# Designing a nanobody against a DUF1617 family protein

The target is a DUF1617 family protein from Bacillaceae.

Target sequence: MFKIKNVYLKEAAELLFNLTLKGKQSRHRTKLVNIMSDRLKEVEEQRVKLAKEYSYVDEKGNPKEENGRFQIEDHVGFQNEVEELFNEHLVVEGEDNRIMLQTVADALLKTDEEFSGQEAQVYDYLCQQFEDAK

Starting nanobody, numbered sequentially along the chain: QVQLVESGGGLVQAGGSLRLSCAASGRISILAIVGWFRQAPGKERDIVAAITWLRGDTYYADSVKGRFTISRDNAKNTVYLQMNSLKPEDTAVYYCNAKEFNFDLYRYEHSWGQGTQVTVSS

This is the structural model for those sequences.
């Protein structure tokens, strides 16, 4: 089964989305990117919920904001919850996804695109997760 | 922060067509919603059309449905608005907009272009 930590979803999905592919490789890459983006949206919503839960409240009972930022009351608690959320995994498994995962793994390994900095770290992480899924 | 540059505005007779383009300076987020707003003199800026960057799902204001078509080209980081059957009421400055989630601020933020004038004469 293929696993990816929530913290890598945005960069991994964007890396895969921007690969130049055609035919079956493009269709299967798009399917995986859609799965990743759906989870990323859930993670964003959970981060907003956590920020609100750990913020001071204003006189109307709403999460307090100053200069466009939530005013976090318990910084250590908030950071611990975000770290836990980020370390959780999206799991992609089952017969319906097996061929898609093989196709994307092969396309990623064979790409001529060059990656540097953070993208190179994300590329290495993705390759390892595909390898571990074998 | 993406920068947006509109083009394709101008003067056109009623019943005519124009195609607006909006080029982004960098990659647009896969969760972004990109679109067009317009502001006529003395009025508020109103949504015209929007498209989700990844899936391509579209939204249109009632006043433009059937006449305007939004599309995007992900590889070129570009959004288009095809405007057909233009009416004098469509006269406005048209603004490109990208709505993206800011993970540092835990909120959606908007990026705006400088706008392009569309004038529809009778």
């Amino acid at each position: 089964m293929f696993k990816i930590k929530n913290v890598y979803l945005k960069e991994a999905a964007e890396l895969l989305f921007n690969l130049t592919l055609k035919g079956k490789q493009s269709r299967h890459r798009t399917k995986l990117v859609n799965i990743m983006s759906d989870r990323l949206k859930e993670v964003e919503e959970q981060r907003v919920k956590l920020a609100k839960e750990y913020s001071y409240v204003d006189e109307k009972g709403n999460p307090k904001e100053e200069n466009g930022r939530f005013q976090i009351e318990d910084h250590v608690g908030f950071q611990n919850e975000v770290e836990e959320l980020f370390n959780e995994h999206l799991v992609v498994e089952g017969e319906d996804n097996r061929i898609m995962l093989q196709t994307v793994a092969d396309a990623l390994l064979k790409t001529d695109e060059e990656f540097s900095g953070q993208e190179a770290q994300v590329y290495d992480y993705l390759c390892q997760q595909f390898e571990d899924a074998k | 922060q993406v920068q947006l540059v509109e083009s394709g505005g101008g003067l056109v007779q009623a019943g005519g067509s124009l195609r607006l383009s909006c080029a982004a300076s960098g990659r647009i987020s896969i969760l972004a919603i990109v679109g067009w707003f317009r502001q006529a003199p003395g009025k508020e800026r109103d949504i015209v059309a929007a498209i989700t960057w990844l899936r391509g799902d579209t939204y249109y204001a009632d006043s433009v449905k059937g006449r305007f078509t939004i599309s995007r080209d992900n590889a070129k980081n570009t959004v288009y608005l095809q405007m057909n059957s233009l009416k004098p009421e469509d006269t406005a400055v048209y603004y490109c907009n990208a709505k993206e989630f800011n993970f540092d601020l835990y909120r959606y933020e908007h990026s705006w272009g400088q706008g392009t004038q569309v004038t529809v004469s009778s």

All structures and binding outcomes here are computed predictions, not experimental measurements.

## 1. Ile30→Ser

What happens when Ile30, in the nanobody's CDR1, becomes serine?

Predicted binding is greatly reduced relative to the template, the best design so far. Ile30 rests against the target's Ala13, Glu14 and Phe17, whereas the variant has no reliable placement. Small, polar serine probably leaves this helical patch uncovered.

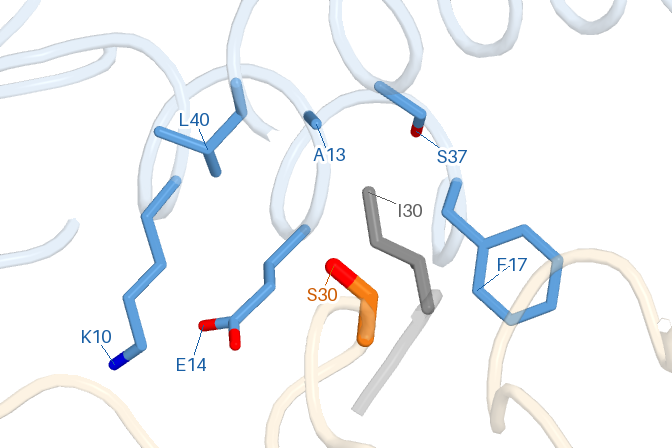
Ile30→Ser near the target's Ala13, Glu14 and Phe17, with the old side chain gray, the new one orange and target residues blue. The close-ups each come from a single predicted structure, whose polar contacts are dashed; the text goes by what most predictions agree on, which may be fewer bonds.

## 2. Phe101→Asn

How does asparagine compare with Phe101 in CDR3?

The change is computed to be unfavorable. Phenylalanine lies against the target's Glu44 and Val48; asparagine hydrogen-bonds to Glu44 but loses Val48. The new bond apparently cannot repay the lost nonpolar contact.

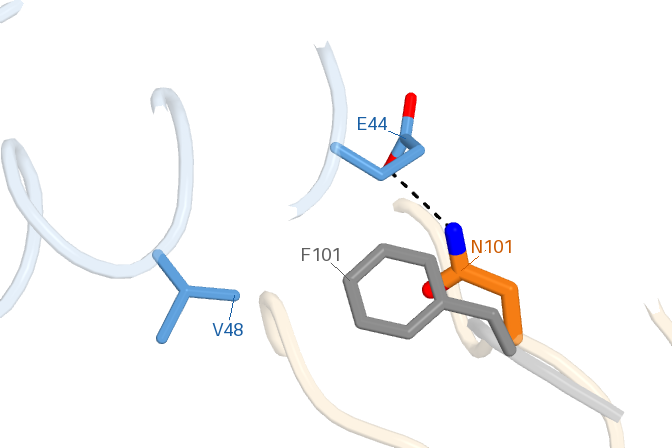
Phe101→Asn beside the target's Glu44 and Val48.

## 3. Tyr106→Lys

What does lysine do in place of CDR3's Tyr106?

It is predicted to diminish binding sharply. Tyrosine nestles among the target's Arg47, Ala51, Phe70 and Phe78, while the lysine variant cannot be positioned with certainty. A positive charge may be unwelcome beside Arg47 and these nonpolar groups.

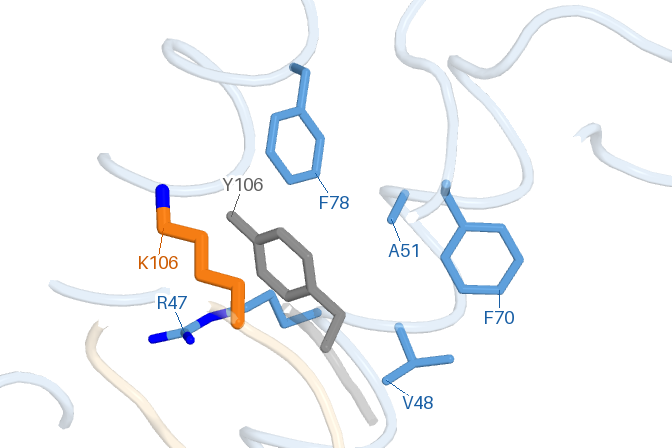
Tyr106→Lys with the target's Arg47, Ala51, Phe70 and Phe78.

## 4. Tyr106→Phe

And if Tyr106 becomes phenylalanine?

Predicted binding is again greatly reduced, and the complex is uncertain. Only the hydroxyl is removed, so polarity may matter here, although tyrosine's contacts with the target do not explain so large an effect.

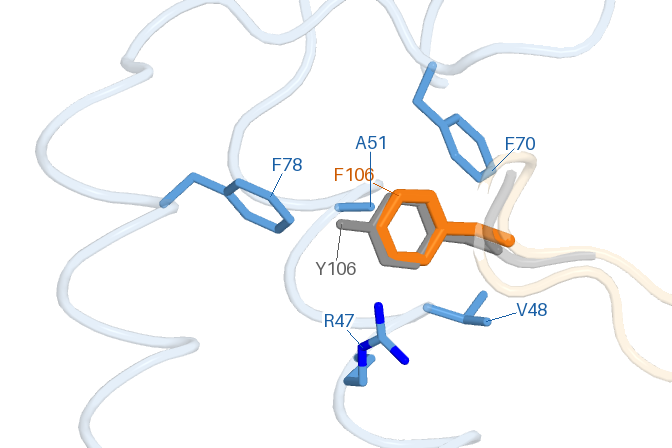
Tyr106→Phe among the target's Arg47, Ala51, Phe70 and Phe78.

## 5. Arg27→Tyr and Leu54→Lys

What follows from pairing Arg27→Tyr in CDR1 with Leu54→Lys in CDR2?

The pair is computed to be highly unfavorable, with no dependable binding arrangement. In the template, Arg27 touches the target's Asn18 and forms a salt bridge with Glu119, while Leu54 covers the target's Phe17 and Val33. Either losing the bridge or putting a charge on a nonpolar patch could be responsible.

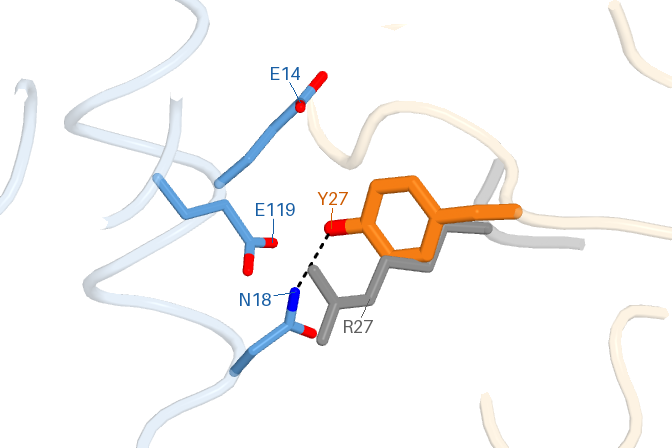
Arg27→Tyr near the target's Glu14, Asn18 and Glu119.

## 6. Arg27→Leu

How does the nanobody fare with leucine at position 27?

This change is predicted to diminish binding severely, leaving its position on the target unresolved. Leucine cannot pair with the target's Glu119, which suggests that arginine's salt bridge helps anchor CDR1.

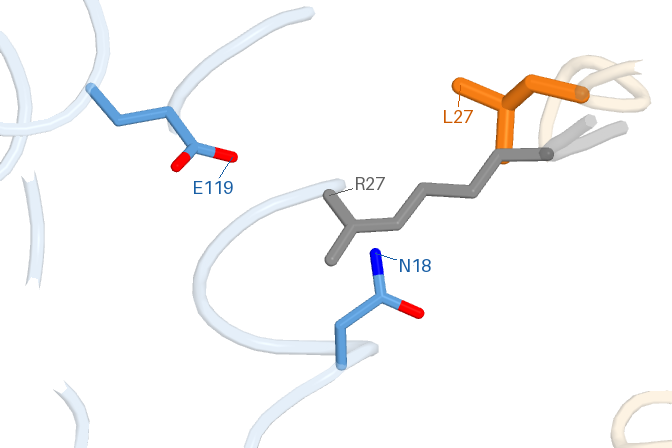
Arg27→Leu beside the target's Asn18 and Glu119.

## 7. Asp104→Gln

What is the effect of turning CDR3's Asp104 into glutamine?

Predicted binding is greatly reduced, and no clear complex emerges. Aspartate only grazes the target's Arg69, so direct contact does not explain this. Its charge or its influence on loop shape may matter.

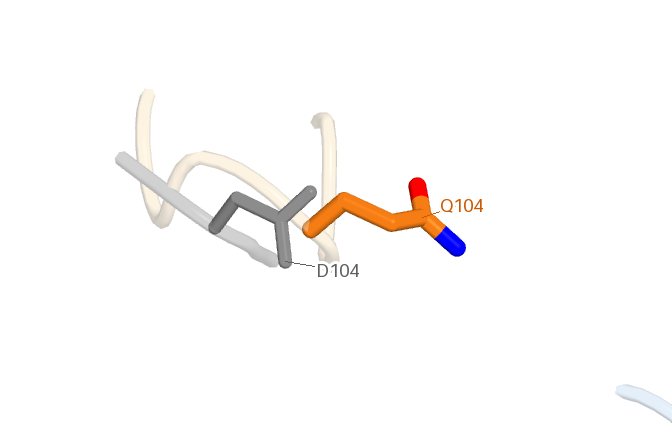
Asp104→Gln, overlaid on the template's pose, with no target residue close enough to draw.

## 8. Ile30→His

How does histidine serve at position 30?

It is computed to be very unfavorable, and the variant's placement is doubtful. A flat, polar ring probably cannot reproduce isoleucine's fit against the target's Ala13, Glu14 and Phe17.

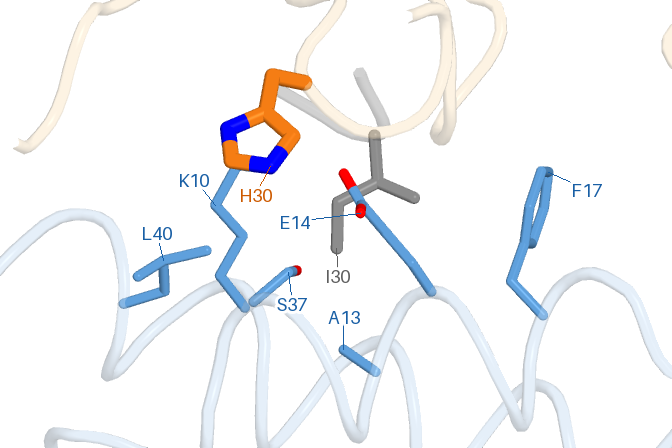
Ile30→His, overlaid on the template's pose, near the target's Ala13, Glu14 and Phe17.

## 9. Tyr106→Trp

What does tryptophan bring to position 106?

Predicted binding is reduced by a wide margin, without a trustworthy pose. The larger ring may not fit tyrosine's place between the target's Arg47, Ala51, Phe70 and Phe78. As with phenylalanine, being aromatic is not enough.

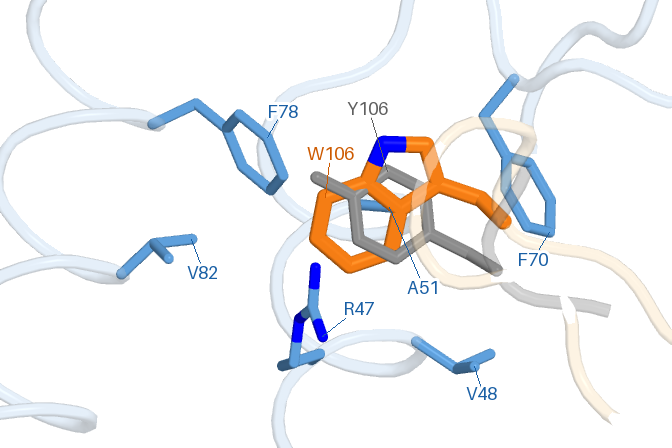
Tyr106→Trp with the target's Arg47, Ala51, Phe70, Phe78 and Val82.

## 10. Ile30→Phe and Leu105→Glu

What happens when Ile30→Phe accompanies Leu105→Glu in CDR3?

Together they are predicted to diminish binding steeply, and the model settles on no convincing arrangement. Phenylalanine might crowd isoleucine's spot beside the target's Phe17, while glutamate replaces a leucine that leans on the target's Arg69. Their effects cannot be separated.

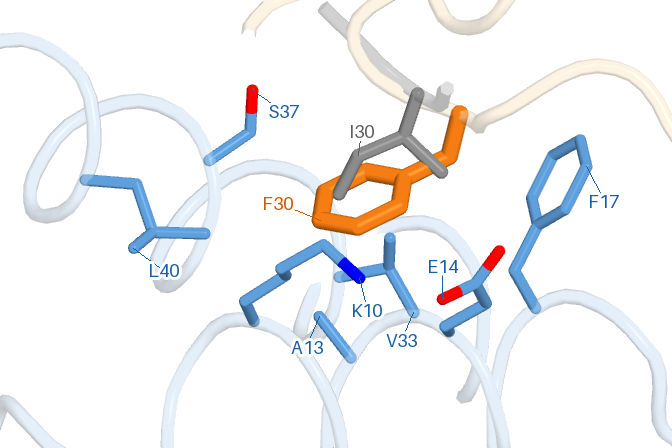
Ile30→Phe near the target's Ala13, Glu14 and Phe17.

## 11. Tyr108→Gln

How does glutamine compare with Tyr108 in CDR3?

Predicted binding is essentially unchanged, so the template keeps tyrosine. Both side chains merely brush the target's Glu44, suggesting that this position contributes little at this stage.

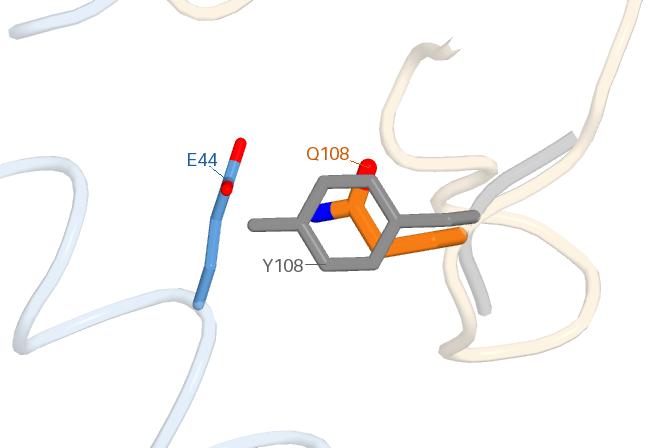
Tyr108→Gln beside the target's Glu44.

## 12. Leu54→Ile

What comes of exchanging Leu54 for its isomer, isoleucine?

The exchange is computed to be strongly unfavorable. Leucine's contacts with the target's Phe17 and Val33 give way to an uncertain complex. Both residues are hydrophobic, so shape is the likely cause: isoleucine branches closer to the backbone.

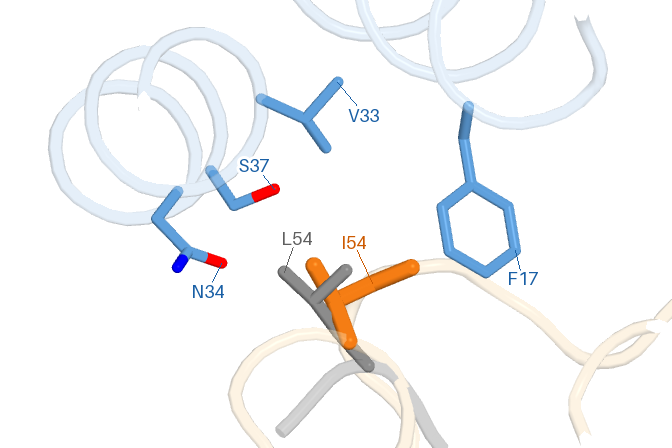
Leu54→Ile near the target's Phe17, Val33, Asn34 and Ser37.

## 13. Leu54→Pro

What does proline do at the same position?

It is predicted to boost binding, and this variant becomes the template. Proline keeps the target's Phe17 and Val33 and adds Ser37. The nanobody's Trp53 now meets Phe17 and its Tyr106 hydrogen-bonds to Arg47, although Phe103 loses side-chain packing with the target's Arg47, and Tyr106 with Phe78. The compact ring may hold CDR2 in a shape that suits this surface.

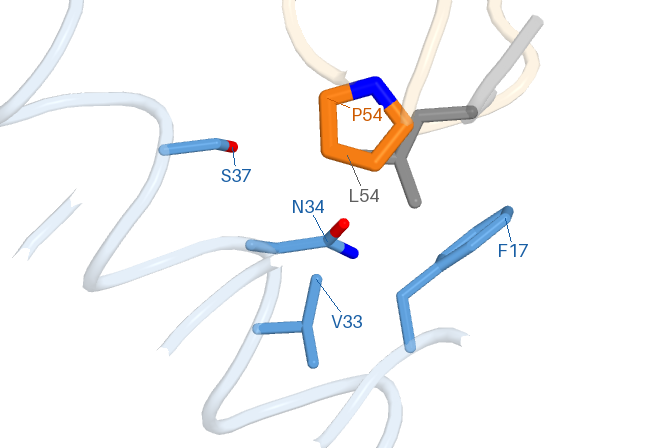
Leu54→Pro with the target's Phe17, Val33, Asn34 and Ser37.

## 14. Ser29→Tyr and Leu31→Asn

How do Ser29→Tyr and Leu31→Asn, both in CDR1, affect the new template?

Predicted binding is improved, and both changes are carried forward. Ser29 had no lasting contact; tyrosine lies against the target's Lys10, Leu40 and Glu44, hydrogen-bonding to the last. Leu31 touched the target's Leu40; asparagine instead hydrogen-bonds to Glu44 and to Ser37, including its backbone.

Elsewhere, the nanobody gains hydrogen bonds from Ile30's backbone to Glu14 and from Tyr108 to Glu44. Its Tyr106 regains Phe78 but loses the bond to Arg47, and its Phe103 leaves Leu40 and Glu44. The polar network plausibly helps, but neither change can take sole credit.

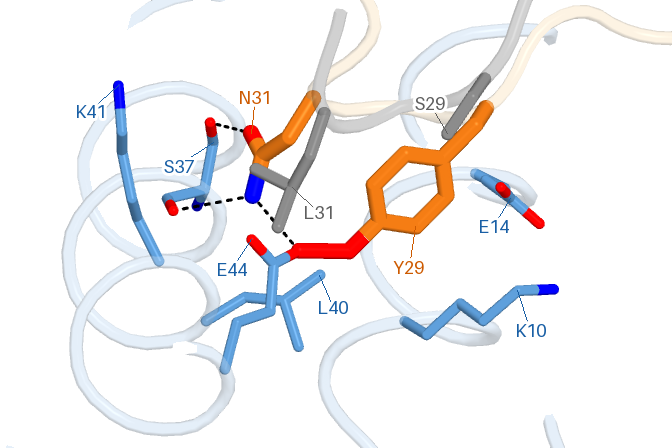
Ser29→Tyr and Leu31→Asn among the target's Lys10, Ser37, Leu40 and Glu44.

## 15. Tyr106→Asn

What happens when position 106 now takes asparagine?

The change is computed to be favorable and joins the template. Asparagine gives up the target's Phe70 and Phe78, keeps Arg47 and Ala51, and hydrogen-bonds to Arg47. The nanobody's Phe101 also reaches Arg47, and its Phe103 returns to Leu40. A neutral group able to accept a hydrogen bond, which lysine, phenylalanine and tryptophan lack, may matter more than bulk, though those three were tried on an earlier template.

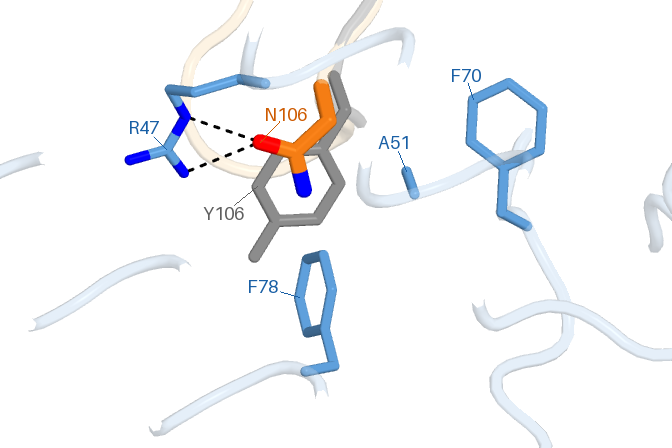
Tyr106→Asn with the target's Arg47, Ala51, Phe70 and Phe78.

## 16. Tyr29→Leu

How does leucine perform in place of Tyr29?

It is predicted to diminish binding substantially. Leucine only skims the target's Lys10 and Glu14, giving up tyrosine's packing and its hydrogen bond to Glu44. The nanobody's Asn31 also loses its bond to Glu44, and its Phe101 and Asn106 stop packing against Arg47. Tyrosine's reach and hydroxyl appear to support the wider interface.

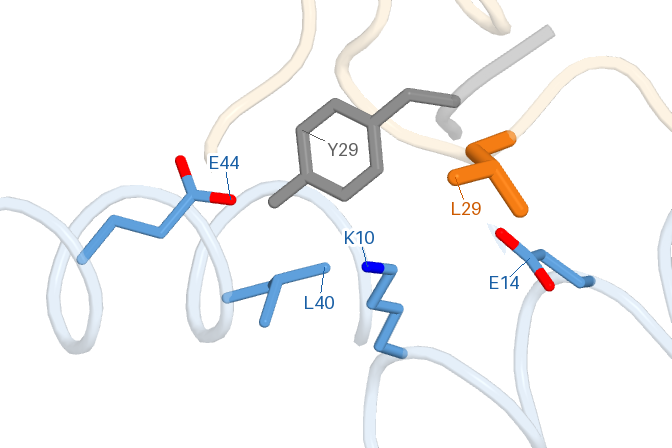
Tyr29→Leu near the target's Lys10, Glu14, Leu40 and Glu44.

## 17. Ile30→Lys

What is the result of placing lysine at position 30?

Predicted binding is greatly reduced, and the pose becomes unreliable. Isoleucine sits against the target's Ala13, Glu14 and Phe17, with its backbone bonded to Glu14. Although lysine could in principle pair with that glutamate, the site seems to need nonpolar packing.

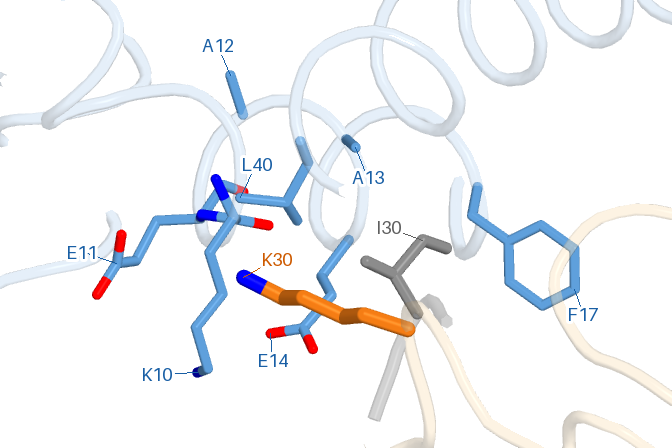
Ile30→Lys, overlaid on the template's pose, near the target's Ala13, Glu14 and Phe17.

## The best design and what the target favors

The best design is variant 15, carrying Ser29→Tyr, Leu31→Asn, Leu54→Pro and Tyr106→Asn. Its predicted binding is much improved over the start, and its interface is modelled with confidence.

Final sequence: QVQLVESGGGLVQAGGSLRLSCAASGRIYINAIVGWFRQAPGKERDIVAAITWPRGDTYYADSVKGRFTISRDNAKNTVYLQMNSLKPEDTAVYYCNAKEFNFDLNRYEHSWGQGTQVTVSS

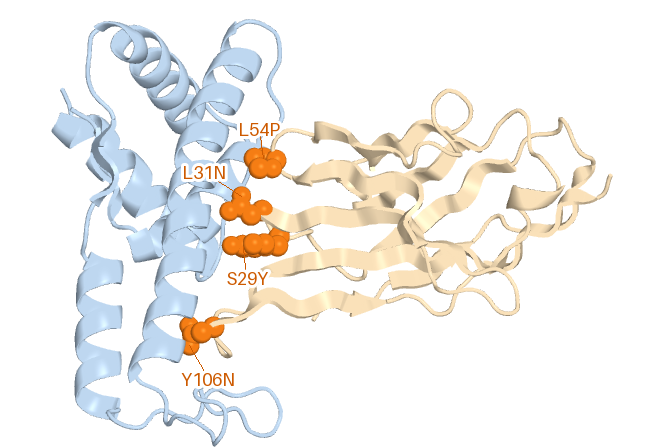
The final complex, with the target pale blue, the nanobody pale orange and side chains that differ from the start as orange spheres.

The predictions favor closely fitted nonpolar groups around the target's Phe17: isoleucine at nanobody position 30 and proline at 54, with Trp53 alongside. Around the target's Ser37, Glu44 and Arg47, they favor neutral hydrogen-bonding groups, namely the nanobody's Tyr29, Asn31 and Asn106, while its Phe101 covers the target's Val48.

The nanobody's Arg27, paired with the target's Glu119, and its Asp104 are best retained. Its Arg55 and Arg107 form salt bridges with the target's Asp38 and Glu65, but were never varied.

The predictions argue against polar or charged side chains at nanobody position 30, leucine at 27 or 29, asparagine at 101 and lysine at 106. They also caution against trusting resemblance: isoleucine for Leu54, and phenylalanine or tryptophan for Tyr106, are all computed to be highly unfavorable.